Target, an HPt domain-containing protein from Monoglobus pectinilyticus (possibly one domain of it): MTIIEFWDELGIDKDEVSARFVGNMDLAAKCTMKYIDDNTFNELQTAMAEQNYSGIEIAAHTLKGVAGNLGFSEIQKIGQRMVDNVRANIYDSLDEDFEKLKIEQKKVCELAKQL

Starting binder, a nanobody: EVQLVESGGGLVQPGGSLRLSCAASGRTTSRFLAGWFRQAPGQEREFVALILLPLSVTDYSDSAKGRFTISRDNAKNTVYLQMNSLKPEDTGVYFCAATFMTEKTESYWGQGTQVTVSS

Modelled complex:
Amino acid sequence: MTIIEFWDELGIDKDEVSARFVGNMDLAAKCTMKYIDDNTFNELQTAMAEQNYSGIEIAAHTLKGVAGNLGFSEIQKIGQRMVDNVRANIYDSLDEDFEKLKIEQKKVCELAKQL
Amino acid sequence: EVQLVESGGGLVQPGGSLRLSCAASGRTTSRFLAGWFRQAPGQEREFVALILLPLSVTDYSDSAKGRFTISRDNAKNTVYLQMNSLKPEDTGVYFCAATFMTEKTESYWGQGTQVTVSS
Repeated sequence: MTIIEFWDELGIDKDEVSARFVGNMDLAAKCTMKYIDDNTFNELQTAMAEQNYSGIEIAAHTLKGVAGNLGFSEIQKIGQRMVDNVRANIYDSLDEDFEKLKIEQKKVCELAKQL
Repeated sequence: EVQLVESGGGLVQPGGSLRLSCAASGRTTSRFLAGWFRQAPGQEREFVALILLPLSVTDYSDSAKGRFTISRDNAKNTVYLQMNSLKPEDTGVYFCAATFMTEKTESYWGQGTQVTVSS
């Protein structure tokens, strides 16, 4: 599976995302795989289990930033909501948001195995 | 408005080393990618090295692997390319590029810096 086919399967705007890699498709695929292999999602899961709100903010902020630039808009949106809520000392929706985030992350990771 | 300024190019013997710098001015937050490309006379611009700044992950062209290292200094908003074991085929104009994390895609190029490796 090419990175272009991967973007098509996820409904990602390939023109917008490819511009972020200066048209280098091999680099886009490598950055996607580095995102999948990165420990940030596991760090977020650990912080959620420990109710470590500072850790939740840090991990969610990193995740949303990278995911957004890779075209994973729903992960970006959920991650931003988690960051905003922690910064406002609002914790009651974090579990629900994290469950939604897990679904989106799994969807991306399963498809990325075919790159 | 973002400006990228390359420096550090010059003339060097085969086997020598150079360190290129790419300083960013203007809006420097939300940087996503920074990288180096090069162009020899009569050829297309080609990828050399890139860094994915939020994760500090790097990648290199086959010709750069093992000889070149991309790095950054966030305090100076500067990205570096350390070039070792230079060969005549590395001769060209080296361009810095950067992409920023915004709602719309913004990519910028520097003016280029000449690297000449002469036997």

Residues are numbered sequentially along each chain, not by an antibody scheme. The site is mostly helical. The binder's CDR1 lies against target R20, F21 and N69, while CDR2 meets target L27, K30, C31, K34 and V66. CDR3 reaches target E16, A19, R20, G65 and N69, and the framework covers target V22 in a loop.

All structures and binding changes here are computed, reflecting a model's judgment of each variant's interface rather than any measurement. Each variant is built on and compared with the reference, the best design so far.

## Variant 1

Binder F32 rests on target R20, F21 and N69, and E103 grazes target E16. T105 hydrogen-bonds to target R20 and the E16 backbone, and packs against A19 and R20. What does F32S+E103K+T105Q do?

Prediction: The effect is negative, and no reliable pose emerges. Losing the aromatic ring may contribute, but the replacements cannot be separated. The starting binder remains the reference.

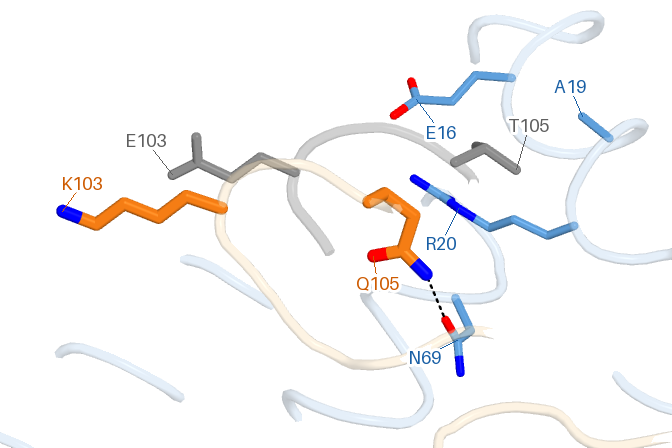
T105Q and E103K near target E16, A19, R20 and N69, with old side chains gray, new ones orange and target residues blue. In every panel, a dashed line is a polar contact in that particular model; some don't hold up in repeat predictions, and the text doesn't count them.

## Variant 2

Binder L52 touches target C31, L55 touches target V66, and T105 hydrogen-bonds to target E16 and R20. How does L52N+L55F+T105I fare?

Prediction: This variant is predicted to bind far more tightly and becomes the reference. N52 stays on target C31, while F55 spreads across target C31, K34, Y35, D38, V66 and L70. I105 gives up the hydrogen bonds but packs against target E16, A19 and R20. Broader nonpolar burial is a plausible cause, though this comparison cannot divide the credit.

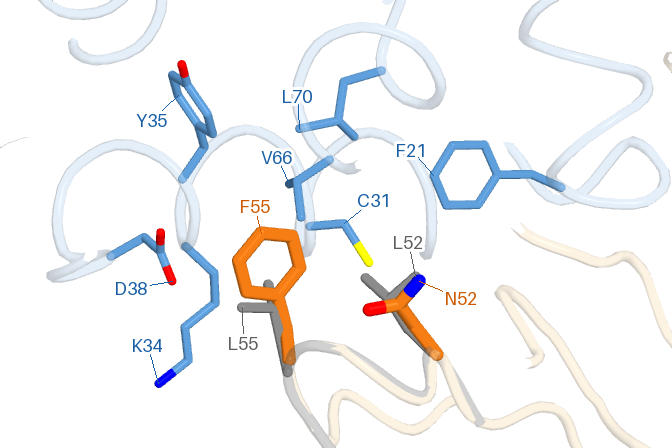
L55F and L52N near target C31, K34, Y35 and V66, with the old binder laid onto the new pose.

## Variant 3

In the reference, binder P54 has no lasting contact with the target. Does P54I matter?

Prediction: It is predicted to stabilize the complex and is carried forward. I54 only brushes target V66, so the contacts hardly explain the gain. Removing proline's backbone constraint might let CDR2 settle differently.

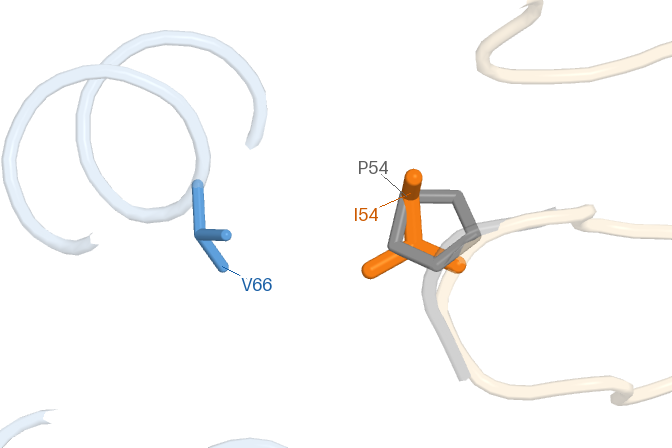
P54I beside target V66.

## Variant 4

Binder T99 lies against target R20 and hydrogen-bonds to its backbone. What follows from T99V?

Prediction: The effect is positive, and V99 joins the reference. It still packs on target R20 without the hydrogen bond, while binder I105 moves from target E16 toward A19. Valine is shaped like threonine but has no hydroxyl, so it may be easier to bury here.

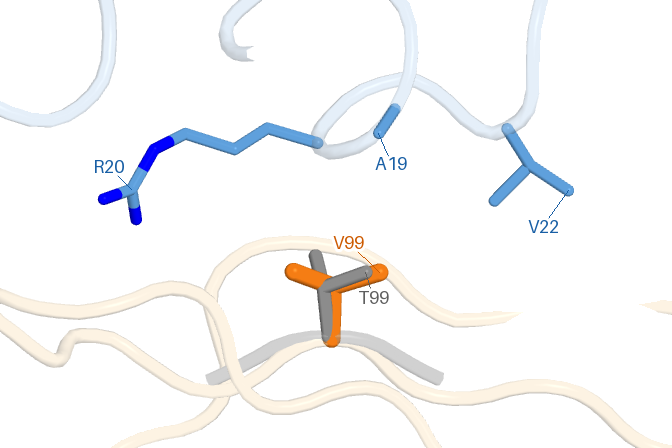
T99V beside target A19, R20 and V22.

## Variant 5

Binder L50 sits against target N24 and L27. What happens with L50W?

Prediction: The replacement is predicted to destabilize the complex severely, leaving no trustworthy pose. Tryptophan is probably too bulky for the space leucine occupies. L50 stays.

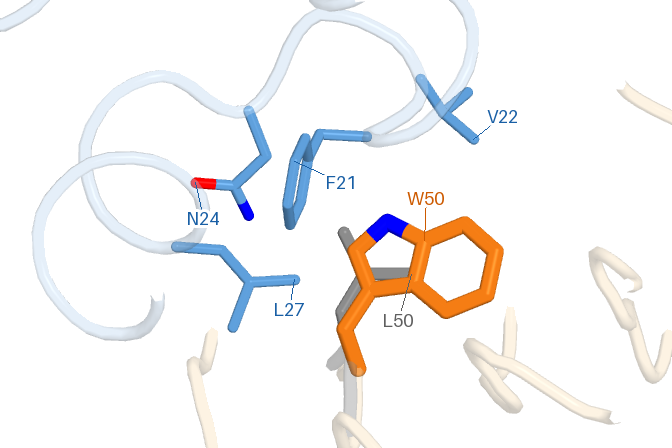
L50W near target F21, V22, N24 and L27.

## Variant 6

Binder F55 covers target C31, K34, Y35, D38, V66 and L70. What does F55L, a return to the starting residue, do?

Prediction: The variant is predicted to bind much more weakly, so F55 is kept. Leucine holds target C31, K34 and V66 but misses Y35, D38 and L70, and binder M101 slips off target G65 and V66. This single replacement suggests that the ring's reach accounts for much of the gain in variant 2.

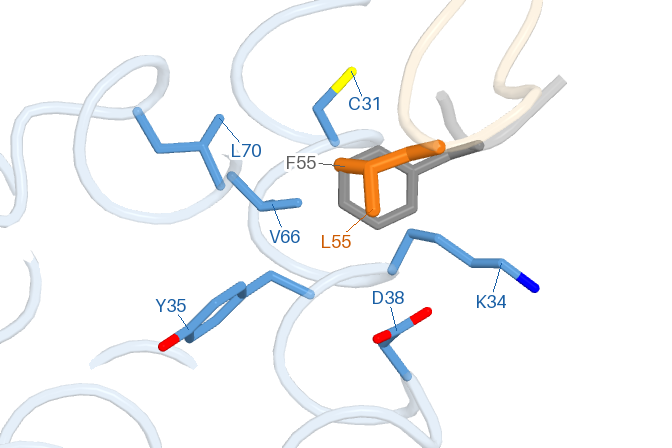
F55L among target C31, K34, Y35, D38, V66 and L70.

## Variant 7

Binder V57 contacts target L27, K30 and K34. The backbones of binder T58 and T102 hydrogen-bond to target K30 and R20, respectively. How does V57E+T58V+T102S compare?

Prediction: The effect is about neutral, and the reference stands. E57 leaves target L27, packs on K30, C31 and K34, and forms a salt bridge with K34, which may offset the cost of placing a charge here. Both backbone hydrogen bonds survive, consistent with their needing no particular side chain.

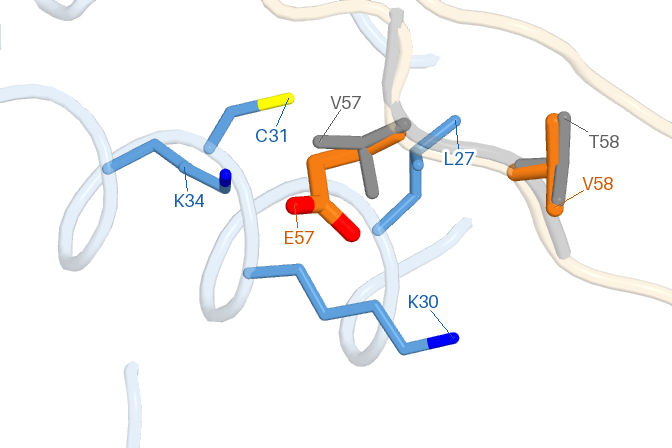
V57E and T58V near target L27, K30, C31 and K34.

## Variant 8

Binder L33 packs against target F21 and L27, and M101 against target G65, V66 and N69. The T102 backbone bonds to target R20. What comes of L33A+M101E+T102S?

Prediction: The effect is strongly negative, and none of the replacements is kept. A33 only skims target R20 and V22, while E101 and S102 make no stable contact. Since variant 7 accommodates T102S, lost nonpolar packing at 33, 101 or both is the likelier cause.

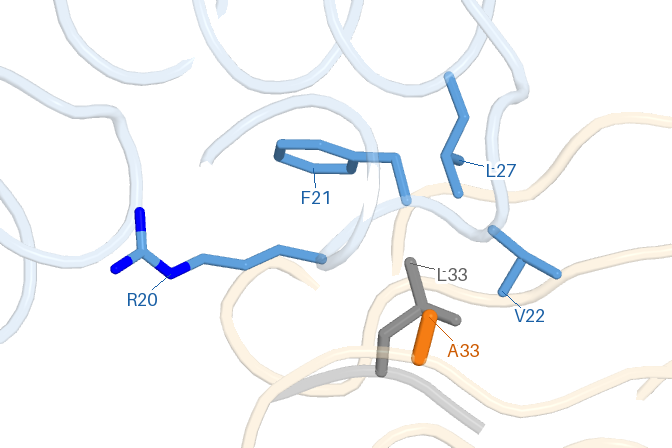
L33A near target R20, F21, V22 and L27.

## Variant 9

Binder L50 meets target N24 and L27, the T58 backbone bonds to target K30, and M101 lies on target G65, V66 and N69. What does L50R+T58S+M101F bring?

Prediction: This combination is predicted to destabilize the complex greatly and is dropped. No dependable pose is found. Arginine may crowd position 50, as tryptophan seems to, but the rigid ring at 101 could also be responsible.

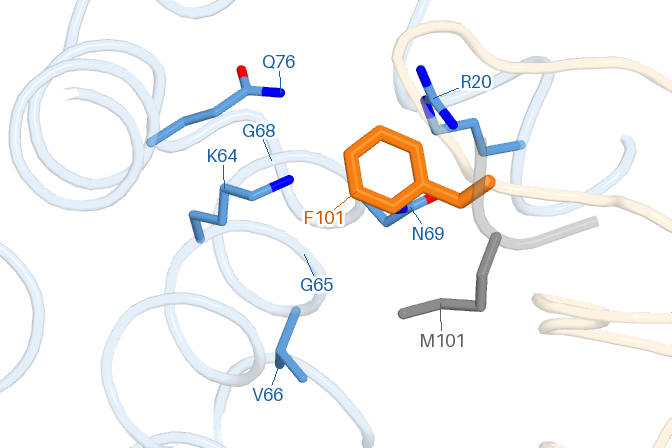
M101F near target G65, V66 and N69, with the variant laid onto the earlier design's pose.

## Variant 10

Binder F32 contacts target R20, F21 and N69, the T58 backbone bonds to target K30, and I105 rests on target A19 and R20. Where does F32Y+T58L+I105P lead?

Prediction: Weaker binding is predicted, so the reference holds. Y32 loses target R20, L58 loses the bond to target K30, and P105 trades target A19 for E16. Binder M101 also leaves target V66 and N69. The loosening appears widespread, with no single replacement clearly to blame.

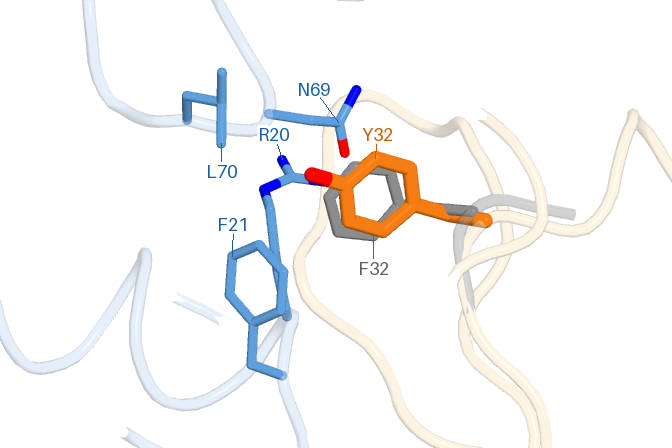
F32Y beside target R20, F21, N69 and L70.

## Variant 11

Binder L33 lies against target F21 and L27. What is the effect of L33E?

Prediction: It is sharply negative, with no credible pose, and L33 remains. Pressing a carboxylate against these nonpolar side chains would probably strip its water without supplying a partner.

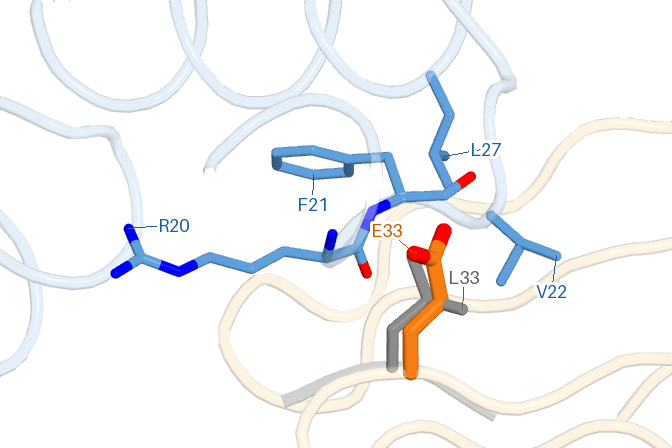
L33E near target R20, F21, V22 and L27.

## Variant 12

The ring of binder F32 spans target R20, F21 and N69. How does F32L do?

Prediction: Much weaker binding is predicted, and F32 stays. Leucine retains only target R20. Farther away, binder F55 loses target Y35 and D38, and M101 loses target G65. The phenyl ring seems both to fill its own site and to help seat the other loops.

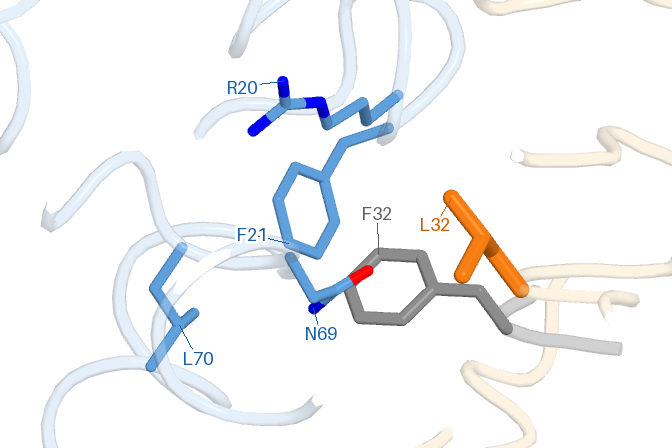
F32L beside target R20, F21, N69 and L70.

## Variant 13

Binder I54 makes only glancing contact with target V66. What does I54M change?

Prediction: It is predicted to destabilize the complex, so I54 is retained. Methionine reaches target V66, N69 and L70, but binder F55 loses target Y35 and L70, and M101 loses target G65. The longer side chain may gain its contacts by displacing more useful neighbors.

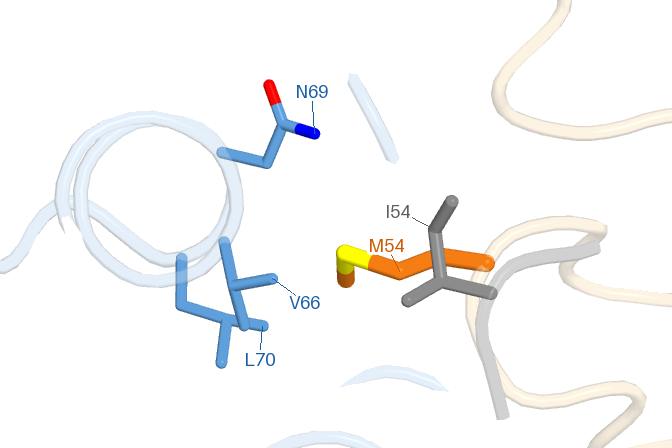
I54M beside target V66, N69 and L70.

## Variant 14

Binder V57 sits against target L27, K30 and K34. What happens with V57Q?

Prediction: The variant is predicted to bind far more weakly and is set aside. The pose shifts, Q57 is left grazing target K34, and binder D59 comes off target L27. Glutamine seems to give up valine's packing without the compensating salt bridge that glutamate makes in variant 7.

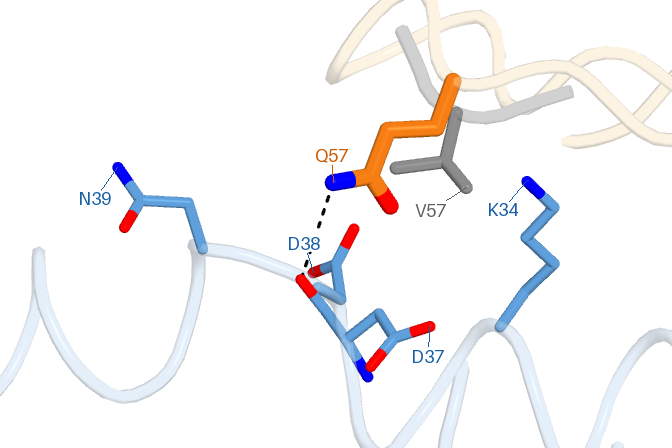
V57Q near target K34, D37, D38 and N39, with the old binder laid onto the new pose.

## Variant 15

Binder E103 hydrogen-bonds to target R20 through its backbone. What does the charge reversal E103R do?

Prediction: Binding is essentially unchanged in the model, and the reference keeps E103. Arginine preserves the backbone bond and adds a hydrogen bond to target Q80, which may be too exposed to water to count for much.

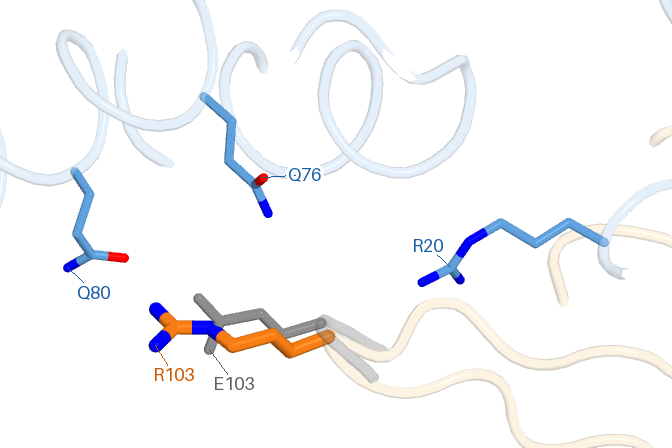
E103R near target R20, Q76 and Q80.

## Variant 16

Binder L33 touches target F21 and L27. How does its isomer fare in L33I?

Prediction: The effect is negative, and leucine stays. I33 touches the same target residues, while binder I105 shifts from target A19 to E16. These contacts do not readily explain the loss, although branching nearer the backbone may fit less well.

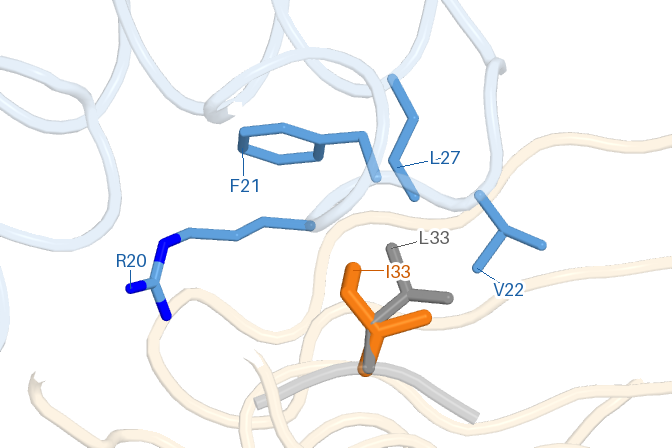
L33I near target R20, F21, V22 and L27.

## Variant 17

Binder F32 packs on target R20, F21 and N69, and N52 on target C31. D59 touches target L27, hydrogen-bonds to N24 and forms a salt bridge with K30, close to the like-charged D26. What results from F32Y+N52Y+D59Q?

Prediction: The combination is predicted to destabilize the complex and is not adopted. Y32 bonds to the target R20 backbone but leaves F21. Y52 adds target F21 and a hydrogen bond to N69, while binder F55 loses target C31. Q59 removes the like-charge pairing but has only a hydrogen bond in place of the salt bridge. Crowding by the tyrosines or the lost charge pair could each contribute.

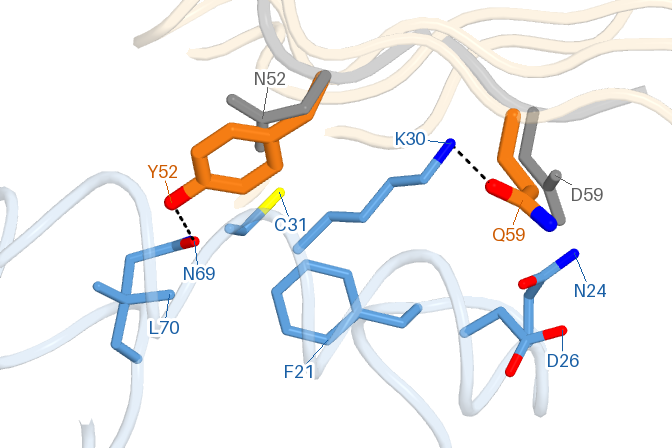
D59Q and N52Y near target F21, D26, K30, C31 and N69.

## What this target wants

The best design carries L52N+P54I+L55F+T99V+T105I. It has a confidently modelled interface and is predicted to bind far more tightly than the starting binder.

Final sequence: EVQLVESGGGLVQPGGSLRLSCAASGRTTSRFLAGWFRQAPGQEREFVALINLIFSVTDYSDSAKGRFTISRDNAKNTVYLQMNSLKPEDTGVYFCAAVFMTEKIESYWGQGTQVTVSS

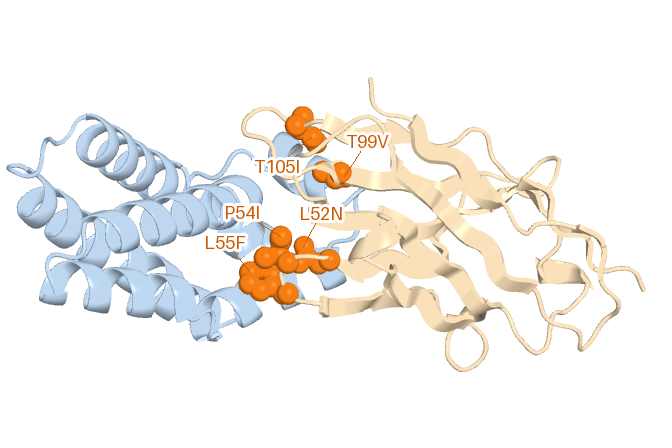
The final complex, with the target pale blue, the binder pale orange and side chains that differ from the start as orange spheres.

The predictions favor closely fitted nonpolar side chains. Phenylalanine suits binder position 32, against target R20, F21 and N69, and position 55, across the patch from target C31 and Y35 to V66 and L70. Leucine is preferred at binder positions 33 and 50, beside target L27, with isoleucine at 54 and valine at 57 and 99.

The modelled interface also uses binder M101 against target G65, V66 and N69, I105 against target A19 and R20, and D59 paired with target K30, though these are only varied in combinations. Binder F37 and W109, on target V22, are untested. Binder positions 58, 102 and 103 bond through their backbones and tolerate some replacements.

The predictions argue against leucine at binder position 32 or 55, charge or altered branching at 33, extra bulk at 50, methionine at 54 and glutamine at 57. They reward a new contact less reliably than a side chain that fits while leaving its neighbors in place.